Mutating a minibinder against a DUF1842 domain-containing protein

The target is a DUF1842 domain-containing protein: MIFGEEIIYPGIKITFEAAPKDIIYPIENYLAESNTDIHIEMLINWHKDSPEGSPVGGFIPYLNVTATIKNKNGDLITTQLTPHINITDNFHYAQNIKLPGDLSDMYDVSVKISPPSSNDLGIHFDWKEKYEYLLLEKVFNYQDLYFGDIALKSRR

The starting binder is: GPLAQMLQDKLDDFGNREFDDDEEFQQAKREVVELIEAFAQMDPSDFGDEFGDDDDAGSQIQLKIVQQAILKLALFQNEYLLKKQQQ

Predicted structure:
């Protein structure tokens, strides 16, 4: 279930998805599939007109990604999306979540993307002056999302 | 531990290879992904035994190694894509 698609400067494509729950390894570090309603995903890749040295289709690493999911009653969860790999989506940011309300509820999703801090990256990106946009925090908001159908699907 | 070294050696070998075509690259990448998944499926208590009595420390070490392996593989894929697009 794609719930958002963005093309942003300089040459970045983002796809936000809710996917069927899955078993994520290492198993003790993620919500168990049996306790998960959805696998929330952000696919973020270099796109046409990307900076030199940033290949089209390449994964954008080292981002700090926080998702907040809220129903109309104000019940919410906040989670961090972390690097994942699978065959279908390749490298992406994702997390298993339990929805903060009923499967029948409508949800608003807010995704915050922050660049790496100097402590998280030992190599300074050499595009600072040219691509200051990437150094700024970005927030994407999607409203009135229904996750009930995808939450009932199985990967097996 | 020896399994962490095995994963790192496989990643280093992958990063040093020249790939002739996309099928060869994807096959080699699949082999690395399978090793990452195998390492990620290990019991964290096995890492705790290797690093003392703290099972939480073993789980955190396992997670860190898996995350670093994913990022390293992603960067190697970016290098492959860059070379292919410059041809």
């Amino acid at each position: 279930m794609i719930f958002g698609e963005e093309i942003i400067y300089p040459g970045i494509k983002i796809t936000f998805e809710a996917a069927p729950k899955d078993i994520i390894y290492p198993i003790e570090n993620y919500l168990a599939e049996s306790n998960t309603d959805i696998h929330i995903e952000m696919l973020i890749n270099w796109h046409k007109d990307s900076p030199e040295g940033s290949p089209v289709g390449g994964f954008i690493p080292y981002l700090n990604v926080t998702a907040t999911i809220k129903n109309k009653n104000g019940d919410l969860i906040t989670t961090q999306l972390t690097p994942h790999i699978n065959i279908t989506d390749n490298f992406h940011y994702a997390q298993n979540i339990k929805l903060p309300g009923d499967l029948s509820d409508m949800y608003d999703v807010s995704v915050k993307i922050s660049p790496p801090s100097s402590n998280d990256l030992g190599i300074h990106f050499d595009w600072k002056e040219k691509y200051e946009y990437l150094l700024l925090e970005k927030v994407f908001n999607y409203q009135d999302l229904y996750f009930g159908d995808i939450a009932l699907k199985s990967r097996r | 531990g020896p399994l962490a070294q095995m994963l790192q050696d496989k990643l280093d070998d992958f990063g040093n290879r020249e790939f002739d075509d996309d099928e060869e690259f994807q096959q080699a990448k699949r082999e690395v992904v399978e090793l990452i998944e195998a390492f990620a499926q290990m019991d964290p208590s096995d890492f705790g035994d290797e690093f003392g009595d703290d099972d939480d420390a073993g789980s955190q070490i396992q997670l860190k190694i898996v995350q670093q392996a994913i990022l390293k593989l992603a960067l190697f894929q970016n290098e492959y894509l860059l070379k292919k697009q410059q041809q």

All structures and outcomes here are computed predictions, untested by experiment.

Round 1 makes P44→I and L81→A in the binder. P44, in a loop, rests against target E28, and L81, on helix 3, against target P55. The way I see it, the pair is a large loss for predicted binding. I44 only grazes E28, while A81 still reaches P55. Losing proline's rigidity or leucine's greasy surface could each be responsible.

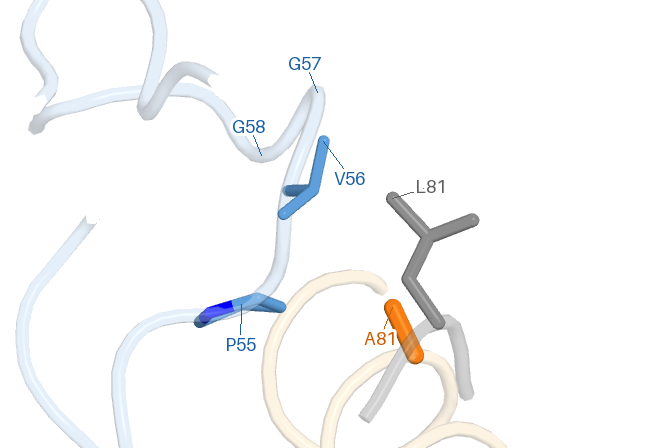
L81→A beside target P55, V56, G57 and G58, with the old side chain gray, the new one orange and the target's residues blue. Throughout, dashed lines are the polar contacts of just the one model drawn; the discussion ignores those that don't recur across predictions.

Round 2 tries K29→E, V33→A and L73→I on the starting design. On helix 2, K29 hydrogen-bonds to target N90 and lies against F91, and V33 touches target I85. L73 meets F91 from helix 3. Introduced into the binder, these mutations severely compromise predicted affinity. No reliable bound arrangement emerges, perhaps because all three disturb the cover over one hydrophobic patch.

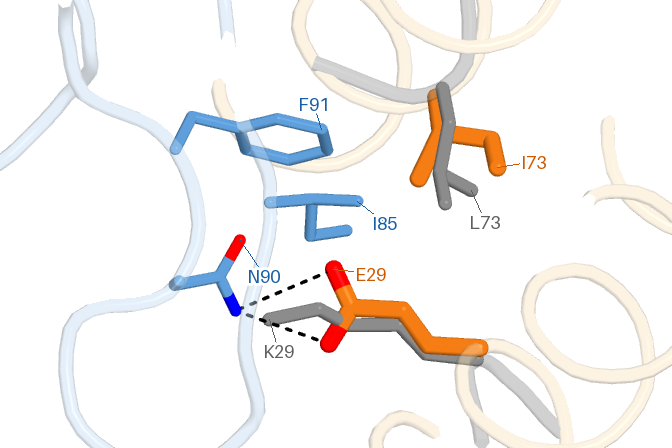
K29→E and L73→I near target I85, N90 and F91.

Round 3 pairs K29→F with L63→F. K29 contacts target N90 and F91, and L63, on helix 3, contacts target N29 and Y30. Against the starting design, the pair is predicted to make a better binder, and both are carried forward. F29 lies on target I85 and F91, and F63 keeps leucine's partners, although binder S59 loses its hydrogen bond to target N29 and binder V66 its contact with target P26. The rings plausibly bury more nonpolar surface, but neither can be credited alone.

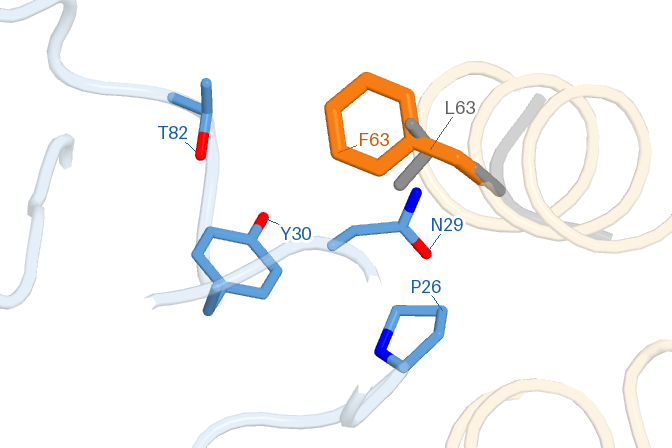
L63→F among target P26, N29, Y30 and T82.

Round 4 makes F29→Y and Q85→L. F29 covers target I85 and F91, while Q85, near the end of helix 3, hydrogen-bonds to the target backbone at S54 and V56. Modelled binding after these mutations deteriorates sharply. The binder has no dependable placement. Leucine's side chain cannot make those hydrogen bonds, and tyrosine brings a hydroxyl to a greasy patch, so either may contribute.

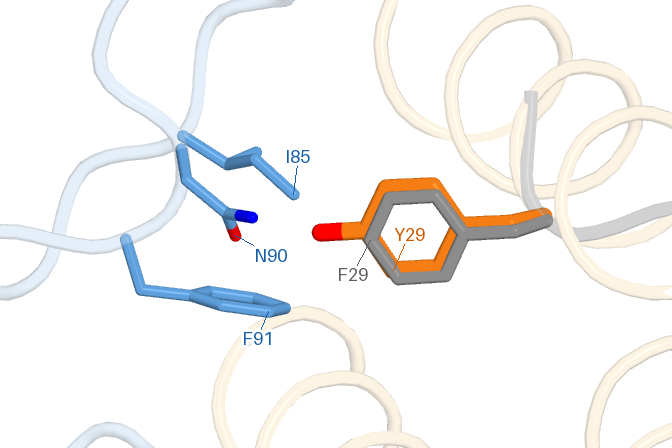
F29→Y overlaid on the earlier design's pose, with target I85, N90 and F91.

Round 5 tries Q67→L and L75→F on helix 3. Q67 hydrogen-bonds to the backbone of target P83, and L75 leans on target Y62. I read the pair as a loss for predicted binding. L67 now simply rests on P83, F75 contacts target D126 instead of Y62, and binder V66 regains target P26. The likely costs are the missing hydrogen bond and the exchange of an aromatic neighbour for a charged one.

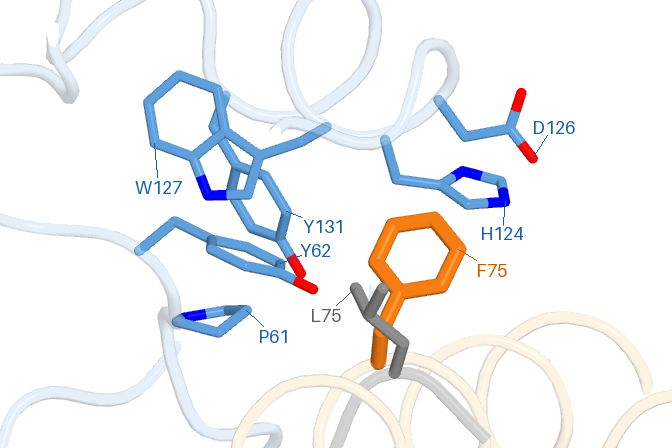
L75→F with target P61, Y62, H124, D126, W127 and Y131.

Round 6 combines A40→N, Q60→R and Q62→L. A40, on helix 2, sits against target Y25 and P26. On helix 3, Q60 brushes target N29 and Q62 touches P26. Put into the binder, the three give a badly weakened computed affinity. The complex is too uncertain to read contacts from. My guess is that asparagine is too large and polar for the spot where alanine meets two rings, though the other changes could matter too.

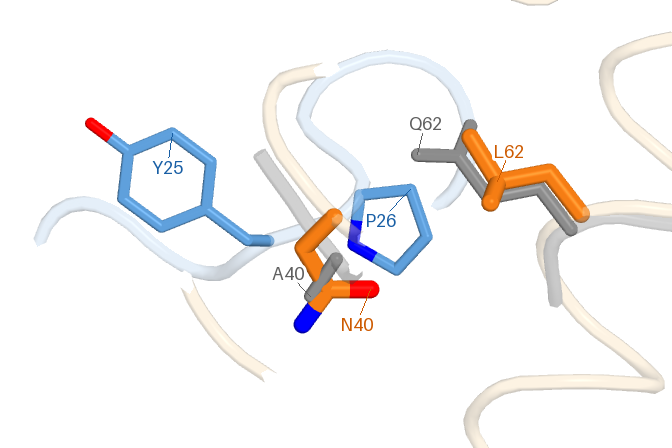
A40→N and Q62→L beside target Y25 and P26.

Round 7 makes L73→M and E79→D on helix 3. L73 touches target F91, while E79 has no consistent partner on the target. Compared with the best design so far, this is predicted to be a poorer binder. M73 still touches F91, D79 stays unengaged and binder V66 picks up target P26, so the contacts don't explain the drop. Methionine's flexibility or aspartate's weak helix preference might.

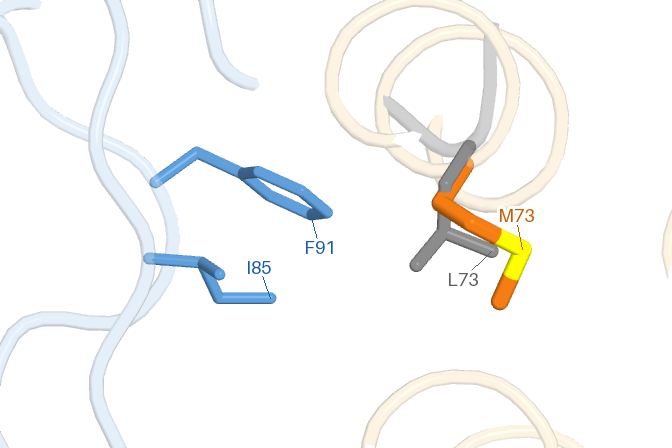
L73→M near target I85 and F91.

Round 8 brings A74→N, Q77→M and E79→L, all on helix 3. A74 nestles against target F59 and F91, Q77 also touches F91, and E79 makes no lasting target contact. Predicted binding after these changes falls steeply. There is no trustworthy docking to inspect. I suspect that a larger, polar residue fits poorly against the two aromatic rings at position 74, but nothing here isolates it.

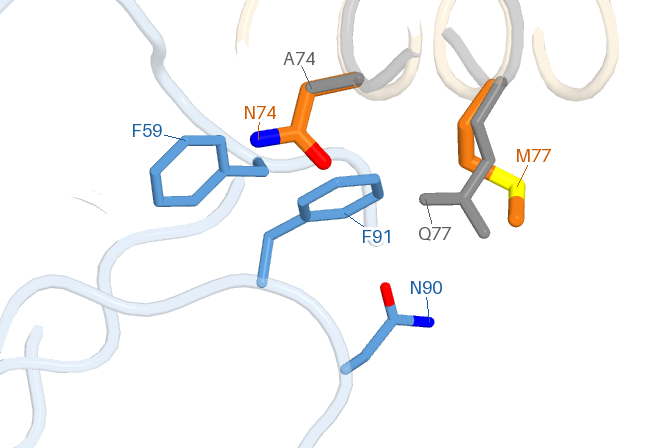
A74→N and Q77→M overlaid on the earlier design's pose, with target F59, N90 and F91.

Round 9 tries A74→K with L82→I. A74 faces target F59 and F91, and L82, further along helix 3, meets target G53. As I see it, this is a heavy loss for modelled binding. The binder's position is again unresolved. Lysine would put length and charge where a methyl group sat, which makes it my main suspect.

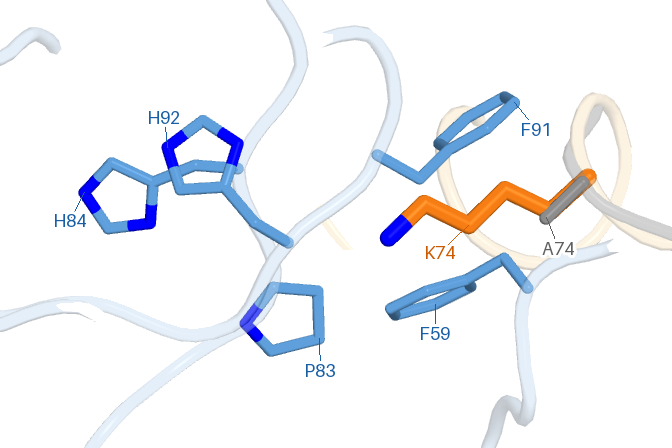
A74→K overlaid on the earlier design's pose, with target F59, P83, H84, F91 and H92.

Round 10 makes F29→H, I70→L and L82→I. F29 contacts target I85 and F91, I70 in the middle of helix 3 spans target P83, H84, I85 and F91, and L82 touches target G53. Introduced together, they leave predicted affinity greatly reduced. H29 merely skims target I85, N90 and F91, L70 keeps only I85 and F91, and I82 moves to target P55. Binder V33 loses target I85, and binder Q67 and L71 lose target P83, although binder V66 regains target P26. The centre of the interface appears to loosen, perhaps because histidine is smaller and more polar than phenylalanine and leucine branches differently from isoleucine.

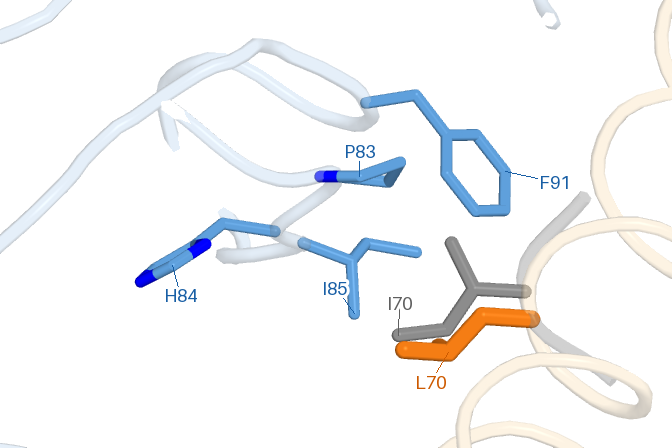
I70→L against target P83, H84, I85 and F91.

Round 11 combines F63→I, L73→I and Q77→E. F63 lies on target N29 and Y30, while L73 and Q77 both meet target F91. Against the best design so far, the result is predicted to be a much poorer binder. No convincing complex forms. Two added beta-branched residues may strain helix 3, and glutamate would place a charge beside F91.

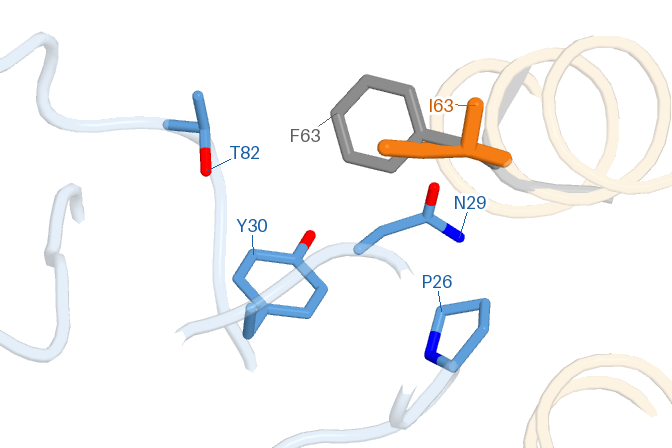
F63→I with target P26, N29, Y30 and T82.

Round 12 pairs Q62→M with Q85→H. Q62 rests on target P26, and Q85 hydrogen-bonds to the backbone of target S54 and V56. Computed binding after this pair deteriorates. M62 keeps P26, but H85 loses both bonds and hardly reaches V56. Binder V66 and L82 gain contacts with target P26 and S54 respectively, which apparently do not make up for the lost hydrogen bonds.

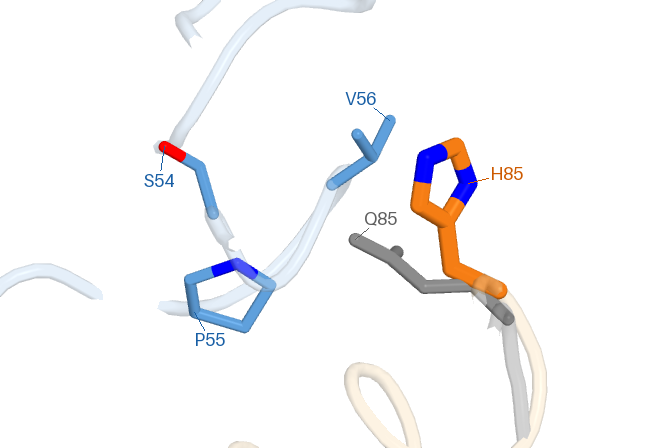
Q85→H beside target S54, P55 and V56.

Round 13 makes K64→Q, I70→T and L71→Y on helix 3. K64 has no regular target partner, I70 contacts target P83, H84, I85 and F91, and L71 contacts target P61, Y62 and P83. To my eye, the set is a gain for predicted binding, and all three are carried forward. Y71 keeps leucine's partners and adds target F59 and Y93, T70 gives up only I85, and Q64 remains unengaged. Binder R30 gains a salt bridge to target D89 and binder F63 reaches target T82, while binder Q67 loses its hydrogen bond to P83. Tyrosine filling an aromatic-lined hollow is an attractive explanation, though the credit belongs to the set.

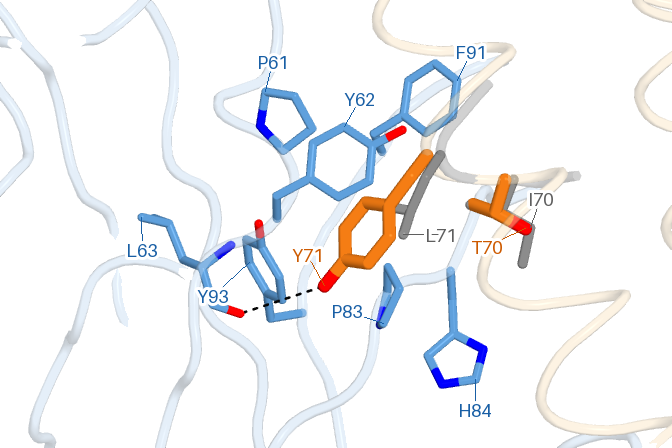
L71→Y and I70→T among target P61, Y62, P83, H84, F91 and Y93.

Round 14 tries Q41→P, V66→M and Y71→F. Q41, on helix 2, touches target Y25, V66 grazes target P26, and Y71 contacts target F59, P61, Y62, P83 and Y93. Once in the binder, these mutations severely impair expected affinity. The binder cannot be placed with confidence. Proline may distort helix 2, so this does not establish that the hydroxyl of Y71 is essential.

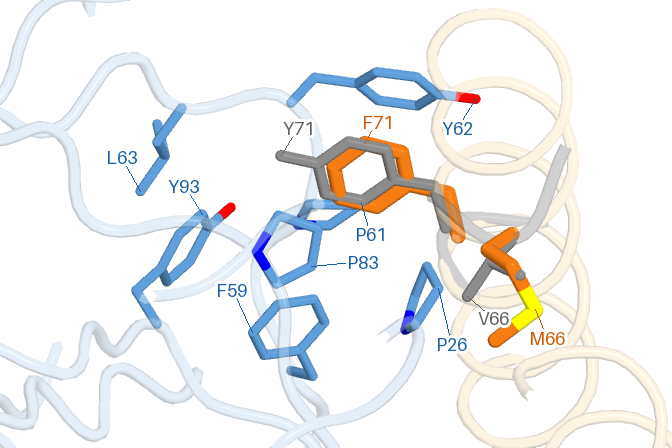
Y71→F and V66→M with target P26, F59, P61, Y62, P83 and Y93.

Round 15 makes F29→W and S59→D. In the current design, F29 lies against target D89 and F91, and S59, early in helix 3, hydrogen-bonds to target N29. Relative to the best design so far, the pair is predicted to yield a far weaker binder. W29 contacts target I85, N90 and F91, while D59 only brushes target E28 and N29. The salt bridge from binder R30 to D89 disappears, and binder F63 and T70 lose target T82 and P83 respectively. The bulky indole may shift the binder, and aspartate may be repelled by E28.

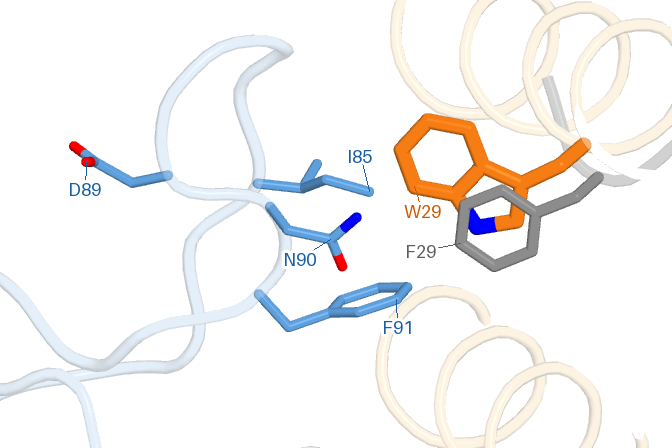
F29→W near target I85, D89, N90 and F91.

Round 16 combines V33→T, F63→L and A74→R. V33 touches target I85, F63 covers target N29, Y30 and T82, and A74 meets target F59 and F91. Modelled binding after these mutations worsens drastically. No clear binding mode remains. The starting design docks with leucine at 63, so I look first at arginine, which, like asparagine and lysine, probably overfills position 74.

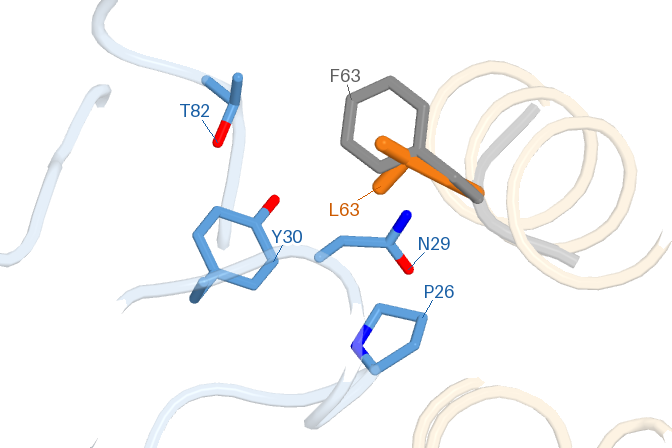
F63→L overlaid on the earlier design's pose, with target P26, N29, Y30 and T82.

Round 17 tries S59→T, F63→Q and Q85→W. S59 hydrogen-bonds to target N29, F63 contacts target N29, Y30 and T82, and Q85 bonds to the backbone of target S54 and V56. I take this as a major loss for predicted binding. The new contacts cannot be assigned reliably. Replacing a ring near one end of helix 3 and an amide at the other may release both ends at once.

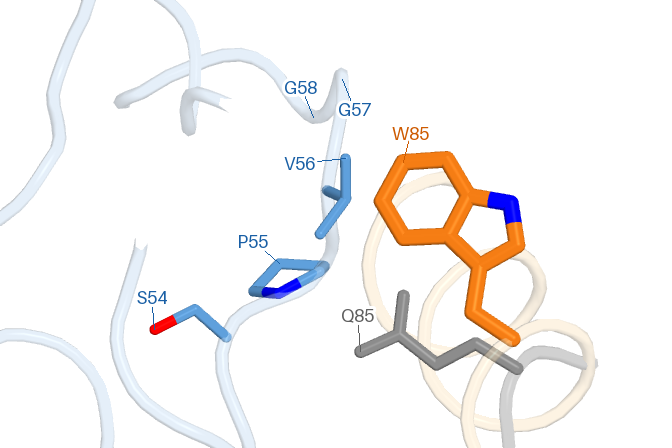
Q85→W overlaid on the earlier design's pose, with target S54 through G58.

Round 18 pairs F63→I with Q67→F. F63 sits on target N29, Y30 and T82, and Q67, a helical turn away, rests on target P83. Introduced into the binder, the pair gives a much lower predicted affinity. The bound geometry is left in doubt. Isoleucine may lack the reach of the ring at 63, and phenylalanine at 67 may crowd P83.

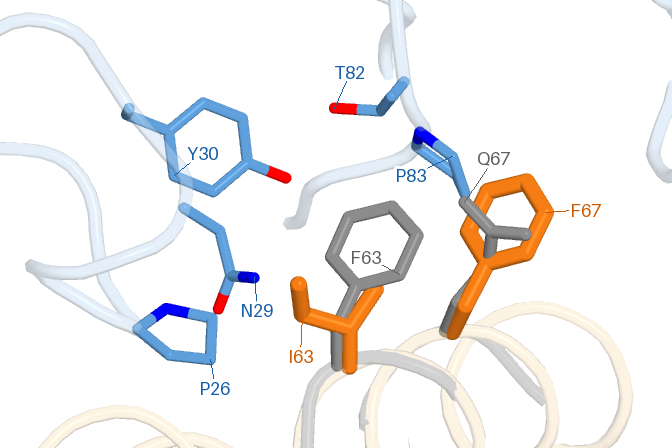
F63→I and Q67→F overlaid on the earlier design's pose, with target P26, N29, Y30, T82 and P83.

The best design overall comes from round 13 and carries K29→F, L63→F, K64→Q, I70→T and L71→Y. It is predicted to bind better than the start, with a confidently modelled interface.

Its sequence is: GPLAQMLQDKLDDFGNREFDDDEEFQQAFREVVELIEAFAQMDPSDFGDEFGDDDDAGSQIQFQIVQQATYKLALFQNEYLLKKQQQ

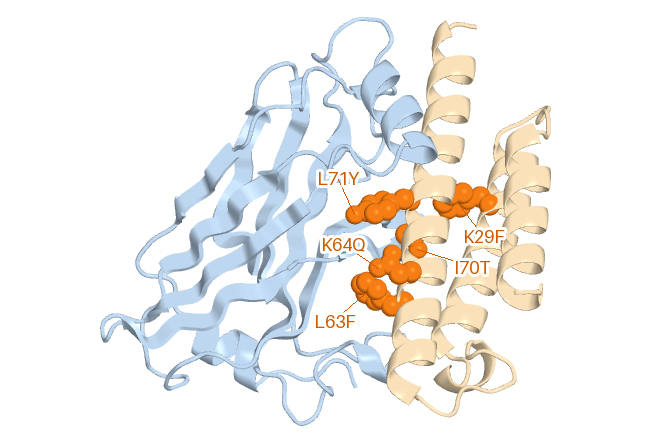
The whole final complex, with the target pale blue, the binder pale orange and the side chains that differ from the start as orange spheres.

For this target, the predictions favor close, largely nonpolar cover over its F59, P61, Y62, P83, I85 and F91. On the binder, that means phenylalanine at 29, tyrosine at 71 alongside threonine at 70, and a small alanine at 74, supported by V33, L73, L75 and Q77. The target's patch around Y25, P26, N29 and Y30 is best served here by alanine at binder position 40 and phenylalanine at 63. Polar links complete the interface: binder R30 to target D89, binder S59 to target N29, binder N78 to target Y131 and the F59 backbone, and binder Q85 to the target backbone at S54 and V56.

The predictions disfavor designs with larger polar or charged residues at 74, tyrosine, histidine or tryptophan in place of F29, nonaromatic replacements for F63, or substitutions at L73 or Q85. Every round changes several residues, so these preferences are inferred from recurring patterns, and no single mutation's effect is isolated.